# Mutating a nanobody against a Halobacteriales histidine kinase

The surface this nanobody covers is built from helices, strands and loops, and it mixes aromatic and aliphatic side chains with many acidic ones. It belongs to a histidine kinase from Halobacteriales, of which the sequence here may be a single domain.

Target sequence: MSGDEAADATDELARLRATSDWLERALAASDTYAWNWDLETDTVERHPSFEELFGLDAEELEPLFENFFDRVRPEDREAVEAAFEAAAEEGSTYEVQYAIRTGDGSWGWLDGRGEVVTDEDGEPTRVLGTTRRIPGPENA

Starting nanobody: QVQLVESGGGLVQAEGSLRLSCLVSGDISGFLSIGWYRQAPGKQREFVARIIFKSFTVYADSVRGRFTISKDNSKKTLYLQMGSLQPEDTAVYYCRLDVDDLYWGQGTQVTVSS

This is the structural model for those sequences.
Amino acid sequence: MSGDEAADATDELARLRATSDWLERALAASDTYAWNWDLETDTVERHPSFEELFGLDAEELEPLFENFFDRVRPEDREAVEAAFEAAAEEGSTYEVQYAIRTGDGSWGWLDGRGEVVTDEDGEPTRVLGTTRRIPGPENA
Amino acid sequence: QVQLVESGGGLVQAEGSLRLSCLVSGDISGFLSIGWYRQAPGKQREFVARIIFKSFTVYADSVRGRFTISKDNSKKTLYLQMGSLQPEDTAVYYCRLDVDDLYWGQGTQVTVSS
């Protein structure tokens, strides 16, 4: 890689980091984070950091989807599963509201929305979406 | 505790087929996913296929269209139907269950001759 090519790559990286930063700030302002669930590795990448949003740090929601799913309120798990399976089968928008156990042990209510991403052969490879904190049901 | 026992491996000619089985013993209620991984000599273990939840299947690019994962809950058995086998599919195939912890089987050898 020449010096000009190295300098161009460094400028592009700085631009991408700046774009990522303002996008994360915009999402956080709406009590929202974006997520990317890689179905092959079973890992979830989340942006922005959700420590301030949900009372959990990144280490408590390790990248594995199972660590998140274990925090979902047991009576909501079937609905979450059904929403993902329906979105995958129909190619439609995933949407479900549910509660998770937060860092202080209380329930936090969430609205998850996303889509199943497929490859050129129509096979699911990822699920992309957002999750926003919402008020729970009245006196739920 | 959970134990996984793979079977069905063997020697097969290129373009041939094999069906692998993974018998799951113990309590498997509430598992998140179950699937197959493989490891060729001198290489890292790689993902092959997985069932997430009840029926949400995911395949590695290298096996899509040739392999089919399925399970029979009444028999507590996970299957991998492998078709159009190539020498590059030669590996030890492992069953993995993801519930409270990760559980691995001991593996079954698949050898595809050219």

Every structure and binding effect described here is computed rather than measured. Residues are numbered sequentially along each chain, not by an antibody scheme.

Of the binder's three variable loops, CDR2 makes most of the starting contacts, while L32 in CDR1 rests against target F65 and E66. Each variant is made from the template, the best design so far.

## D98Q

If the binder is given D98Q, it is predicted to bind about as well as before. Binder D98, in CDR3, sits near two like charges, target D42 and E66. Glutamine removes the charge and lies against E66, but relieving that repulsion seems to gain little. The starting design remains the template.

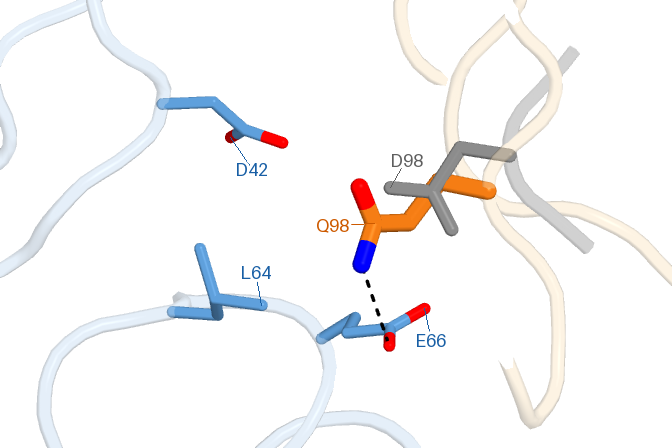
D98Q beside target D42 and E66, with the old side chain gray, the new one orange and target residues blue. Throughout, dashed lines are the polar contacts of just the one model drawn; some don't hold up in repeat predictions, and the text doesn't count them.

## F56W

Carrying F56W, the binder improves on the template in predicted binding. In CDR2, F56 touches target L39, A88 and P124. Tryptophan keeps these and also reaches F84, E85, V116 and V127, so its larger ring probably fills this mostly hydrophobic patch more completely.

Elsewhere, binder R96 gains a salt bridge to target E66, while binder S55 loses a backbone hydrogen bond to target E85. F56W joins the template.

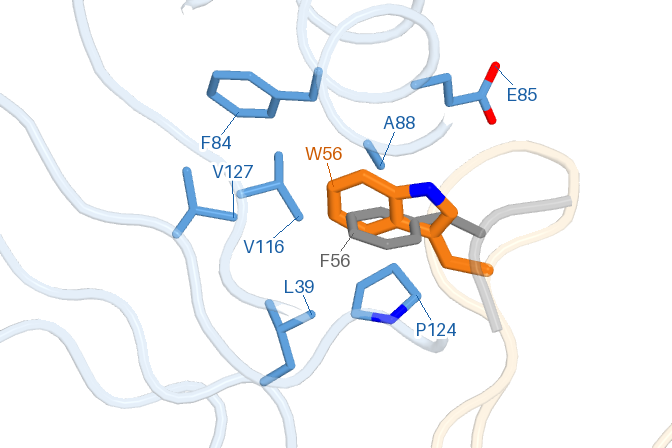
F56W among target L39, F84, A88, V116, P124 and V127.

## F53H/S55E/D98A

The computed verdict on F53H/S55E/D98A is strongly detrimental. The variant cannot be placed reliably on the target, so only the old contacts offer clues.

Binder F53, in CDR2, nestles against target W37, F69, E81 and F84, largely aromatic company that may suit polar histidine poorly. S55E puts an acid near target E85, and D98A trims a side chain that touches target E66. Their effects cannot be separated.

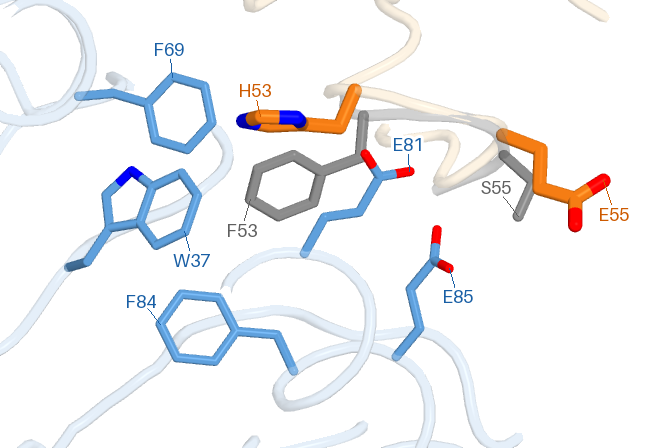
F53H and S55E laid onto the template's pose, near target W37, F69, F84 and E85.

## R50M/I52L

For R50M/I52L, the predicted call is greatly reduced binding. In the template's CDR2, R50 hydrogen-bonds to the backbone of target L39 and E40, and I52 sits against target W37 and L39. No dependable arrangement emerges for the variant. Methionine cannot donate arginine's hydrogen bonds, and leucine's different branching may add to the cost.

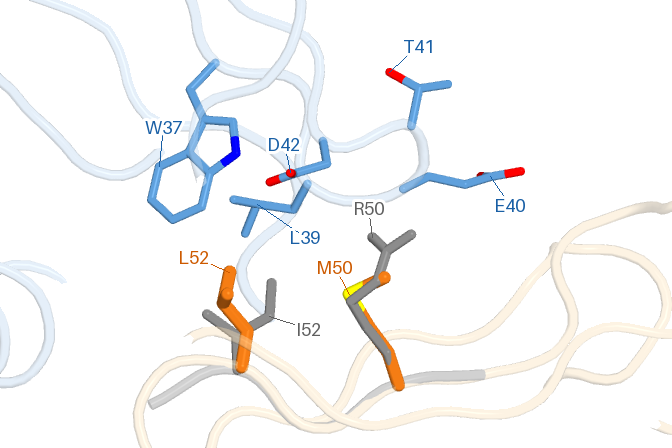
R50M and I52L laid onto the template's pose, beside target W37, L39 and E40.

## R50S/S55L/V58I

From what the model says, R50S/S55L/V58I likely diminishes binding sharply. How this variant would sit is uncertain. Serine is probably too short to reach the target backbone that binder R50 holds. The other mutations add bulk where S55 grazes target E85 and where V58 meets target L39 and E40, and either could contribute.

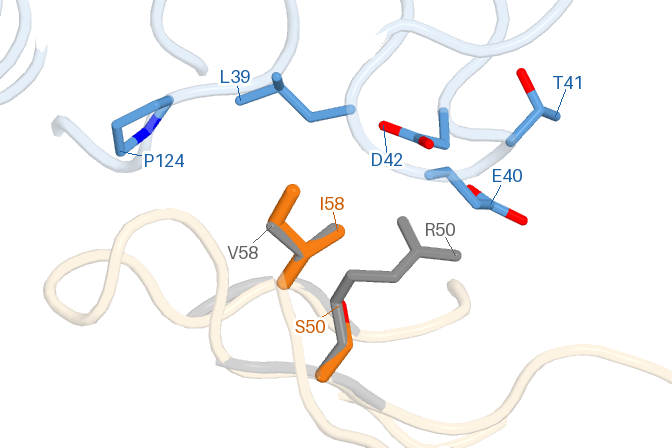
V58I and R50S laid onto the template's pose, near target L39, E40 and P124.

## F53P

Given F53P, the binder is expected to bind far worse. Proline removes the ring that lies against target W37, F69 and F84, and it also constrains the CDR2 backbone. With no trustworthy structure of the complex, lost packing and a distorted loop are both plausible causes.

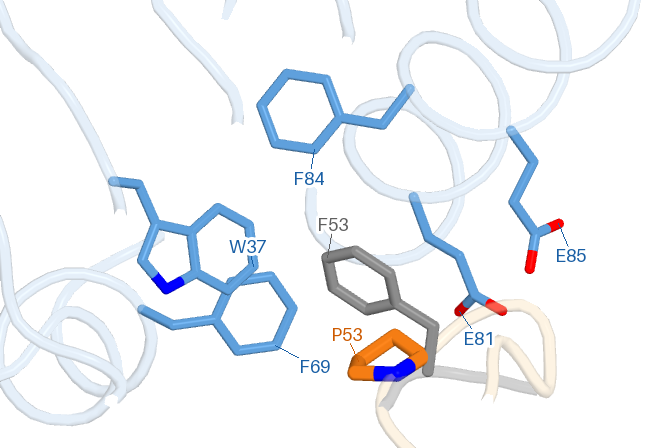
F53P laid onto the template's pose, facing target W37, F69 and F84.

## F53Y

With F53Y, the binder is severely impaired in predicted binding relative to the template. Tyrosine adds only a hydroxyl, yet the model no longer settles on a binding position. The space beside target W37, F69 and F84 may be too tight for that group, or may bury it without a hydrogen-bond partner. Aromatic character alone is apparently not enough.

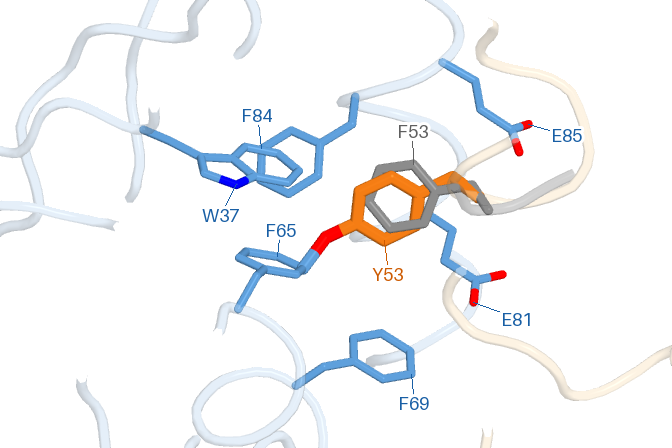
F53Y among target W37, F65, F69 and F84.

## R50D

The modelled verdict on R50D is highly detrimental. Aspartate cannot donate hydrogen bonds to the backbone of target L39 and E40, and it brings negative charge toward target E40 and D42. The new contacts are unresolved, but this single mutation supports the idea that losing R50 also hurts the earlier combinations.

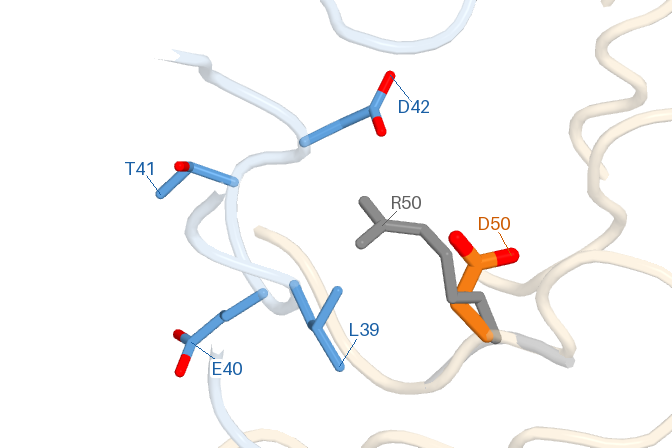
R50D laid onto the template's pose, beside target L39, E40 and D42.

## R50M/F53Y/R96F

For R50M/F53Y/R96F, the prediction is much weaker binding. The variant has no convincing placement. It includes F53Y, damaging by itself, and gives up both R50's hydrogen bonds and the salt bridge from R96, in CDR3, to target E66. It therefore says little about R96 alone. The template still carries only F56W.

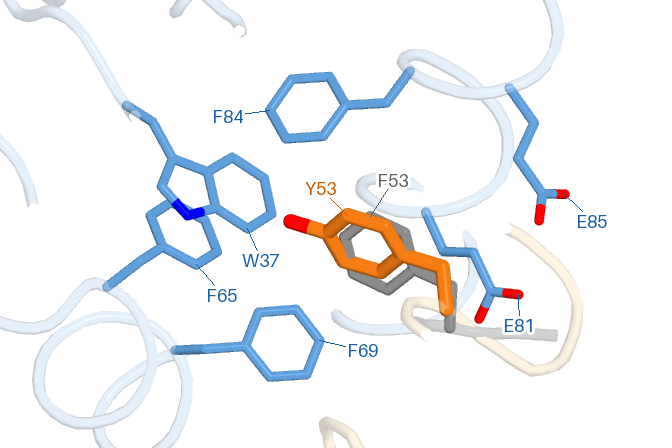
F53Y from the triple variant laid onto the template's pose, near target W37, F65, F69 and F84.

## G30R/D98K

According to the model, G30R/D98K likely enhances binding greatly. Binder G30, in CDR1, has no lasting target contact, whereas arginine forms a salt bridge with target E78. K98 still lies against target E66, but replaces a repelling charge and pairs with target D70. Binder L32 loses its contact with target F65.

Since neutral Q98 makes little difference, adding positive charge may matter more than removing negative charge, although neither mutation is tested alone. Both join the template.

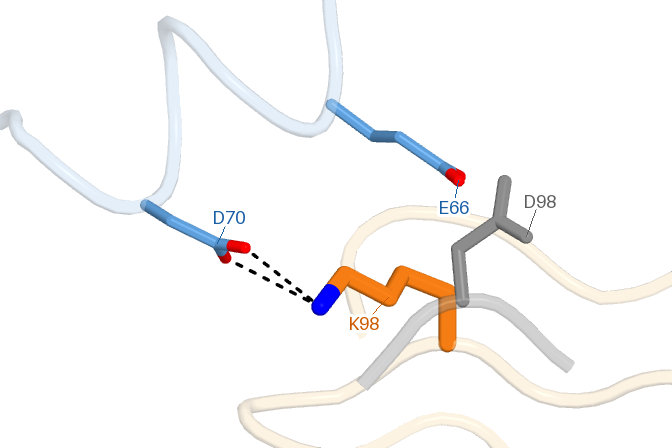
D98K beside target E66 and D70.

## T57L/D101G

If the binder receives T57L/D101G, it is predicted to bind far worse. Binder T57, in CDR2, hydrogen-bonds to target E123, while leucine lacks the hydroxyl and finds no stable contact. The loop also loosens, with binder R50 and K54 losing hydrogen bonds to target E40 and E81, respectively.

Position 101, in CDR3, has no consistent target contact before or after, though glycine could act indirectly by making that loop more flexible.

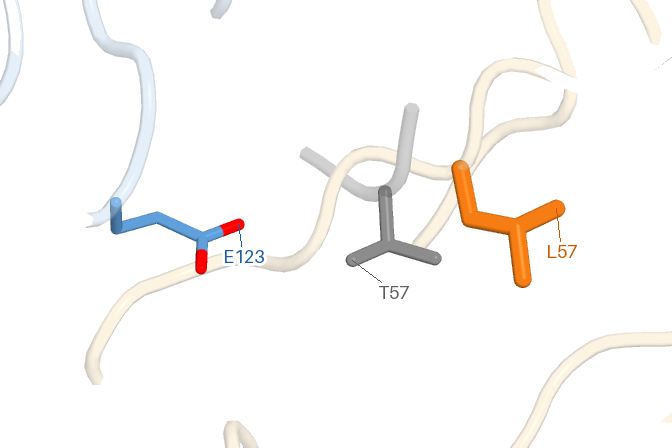
T57L beside target E123.

## I28V/F31Y/V99S

Carrying I28V/F31Y/V99S, the binder falls far below the template in modelled binding. The direct changes are small. In CDR1, position 28 stays off the target and Y31 just brushes target E66, while in CDR3, S99 loses valine's faint contact with target D70.

The likelier cost is indirect, as binder R96 and K98 lose their salt bridges to target E66 and D70. The contacts do not show which mutation causes this.

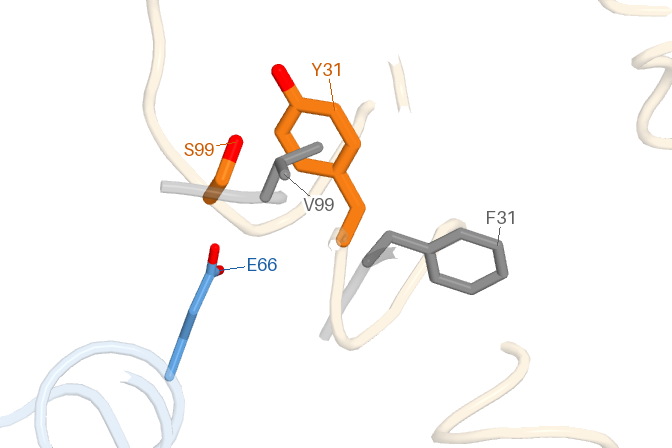
V99S and F31Y near target E66, with the old binder laid onto the new pose.

## I28V/Y59R/V99S

The computed verdict on I28V/Y59R/V99S is beneficial. Binder Y59, in CDR2, only skims target E40, whereas arginine forms a salt bridge with target E123. Binder framework residue R64 also pairs with target D119 and D121, and binder L32 regains target F65. V28 remains out of contact, and S99 grazes target D70.

I28V and V99S also occur in the previous variant, so the contrast suggests that Y59R helps, F31Y hurts, or both. All three of this variant's mutations join the template.

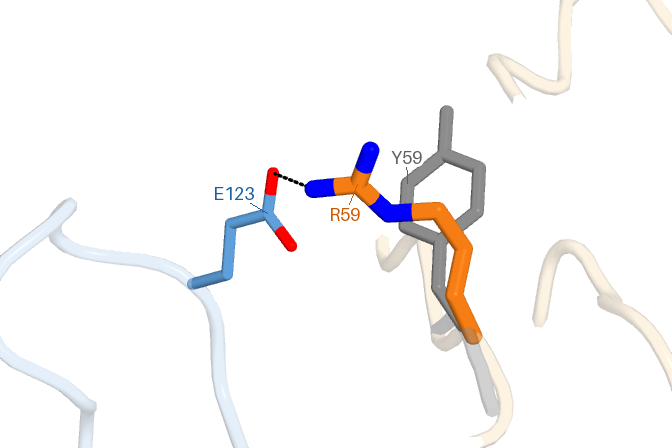
Y59R beside target E123.

## K54E/K98I

For K54E/K98I, the predicted call is a large loss of binding. Isoleucine keeps lysine's contact with target E66 but cannot form its salt bridge to D70. In CDR2, position 54 retains its backbone hydrogen bond to target E85, yet now carries an acid near target E81 and E85. Both mutations plausibly worsen the charge match to this acidic surface.

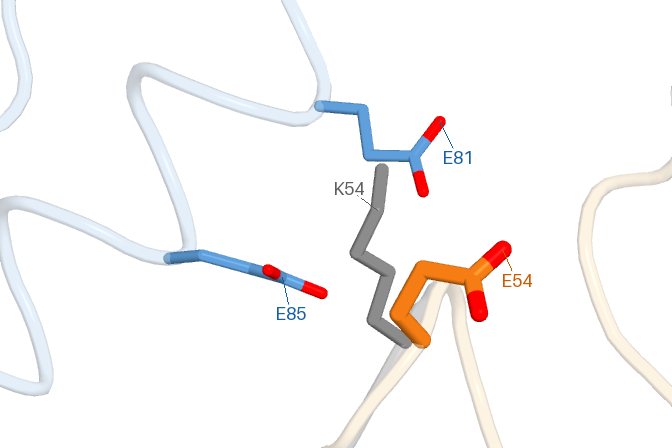
K54E beside target E81 and E85.

## R30S/I52S

The model indicates that R30S/I52S likely weakens binding severely. In the current template, R30 only brushes target P74, R77 and E78, while I52 rests against target W37 and L39. Putting a small polar serine at that hydrophobic contact seems the larger loss, but the mutations come together and the variant's placement is unreliable.

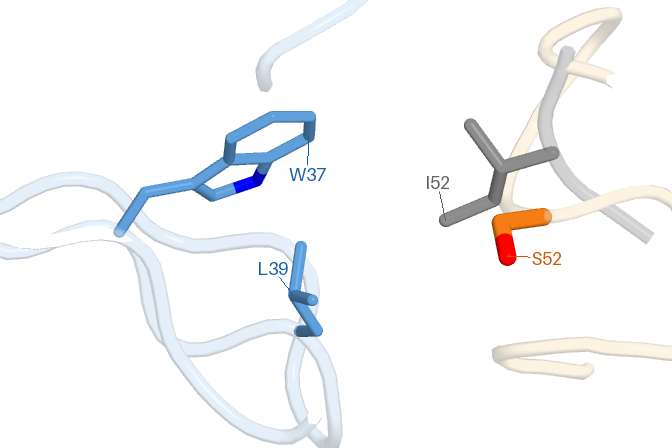
I52S beside target W37 and L39.

## F53V/R96L/K98R

Given F53V/R96L/K98R, the binder is expected to bind far worse. Valine still touches target E81 and E85 but loses the aromatic W37, F65 and F84. L96 gives up the salt bridge to target E66, and R98 pairs with E66 instead of D70. Binder R30 picks up target D70 but also approaches the like charge of target R77. The rearranged salt bridges apparently cannot make up for these losses, and the template stands.

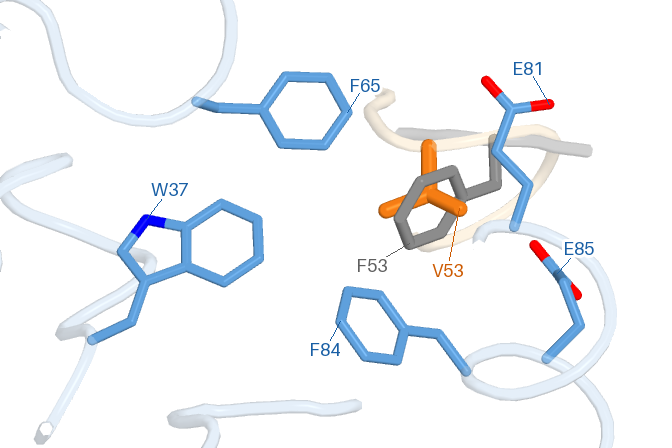
F53V among target W37, F65, E81, F84 and E85.

## The final design

The best design carries I28V/G30R/F56W/Y59R/D98K/V99S. It is predicted to bind far better than the starting nanobody, and its interface is modelled with confidence.

Final sequence: QVQLVESGGGLVQAEGSLRLSCLVSGDVSRFLSIGWYRQAPGKQREFVARIIFKSWTVRADSVRGRFTISKDNSKKTLYLQMGSLQPEDTAVYYCRLKSDDLYWGQGTQVTVSS

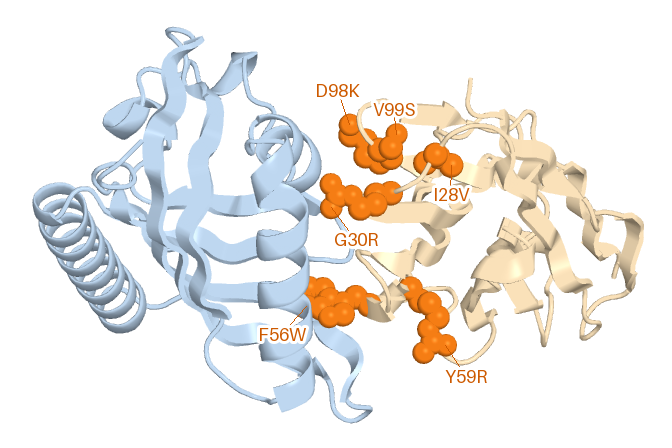
The final complex, with the target pale blue, the binder pale orange and side chains that differ from the start as orange spheres.

## What this target wants from a binder

The predictions favor a closely fitted hydrophobic center in CDR2: phenylalanine at 53 against target W37, F65 and F84, and tryptophan at 56 reaching target V116 and V127. Beside these, they favor arginine at 50 to hydrogen-bond with the target backbone. Binder I52 and T57 also look worth keeping, though they are changed only in combinations.

Around that center, they favor positive side chains that reach the target's acids: binder R59 to E123, R64 to D119 and D121, R96 to E66, K98 to D70, and perhaps R30 near E78. This evidence supports the overall pattern more firmly than any single pair.

The predictions argue against replacing binder R50 or F53, even with something as similar as tyrosine is to phenylalanine. They also disfavor combinations that add acids to CDR2 or break CDR3's salt bridges.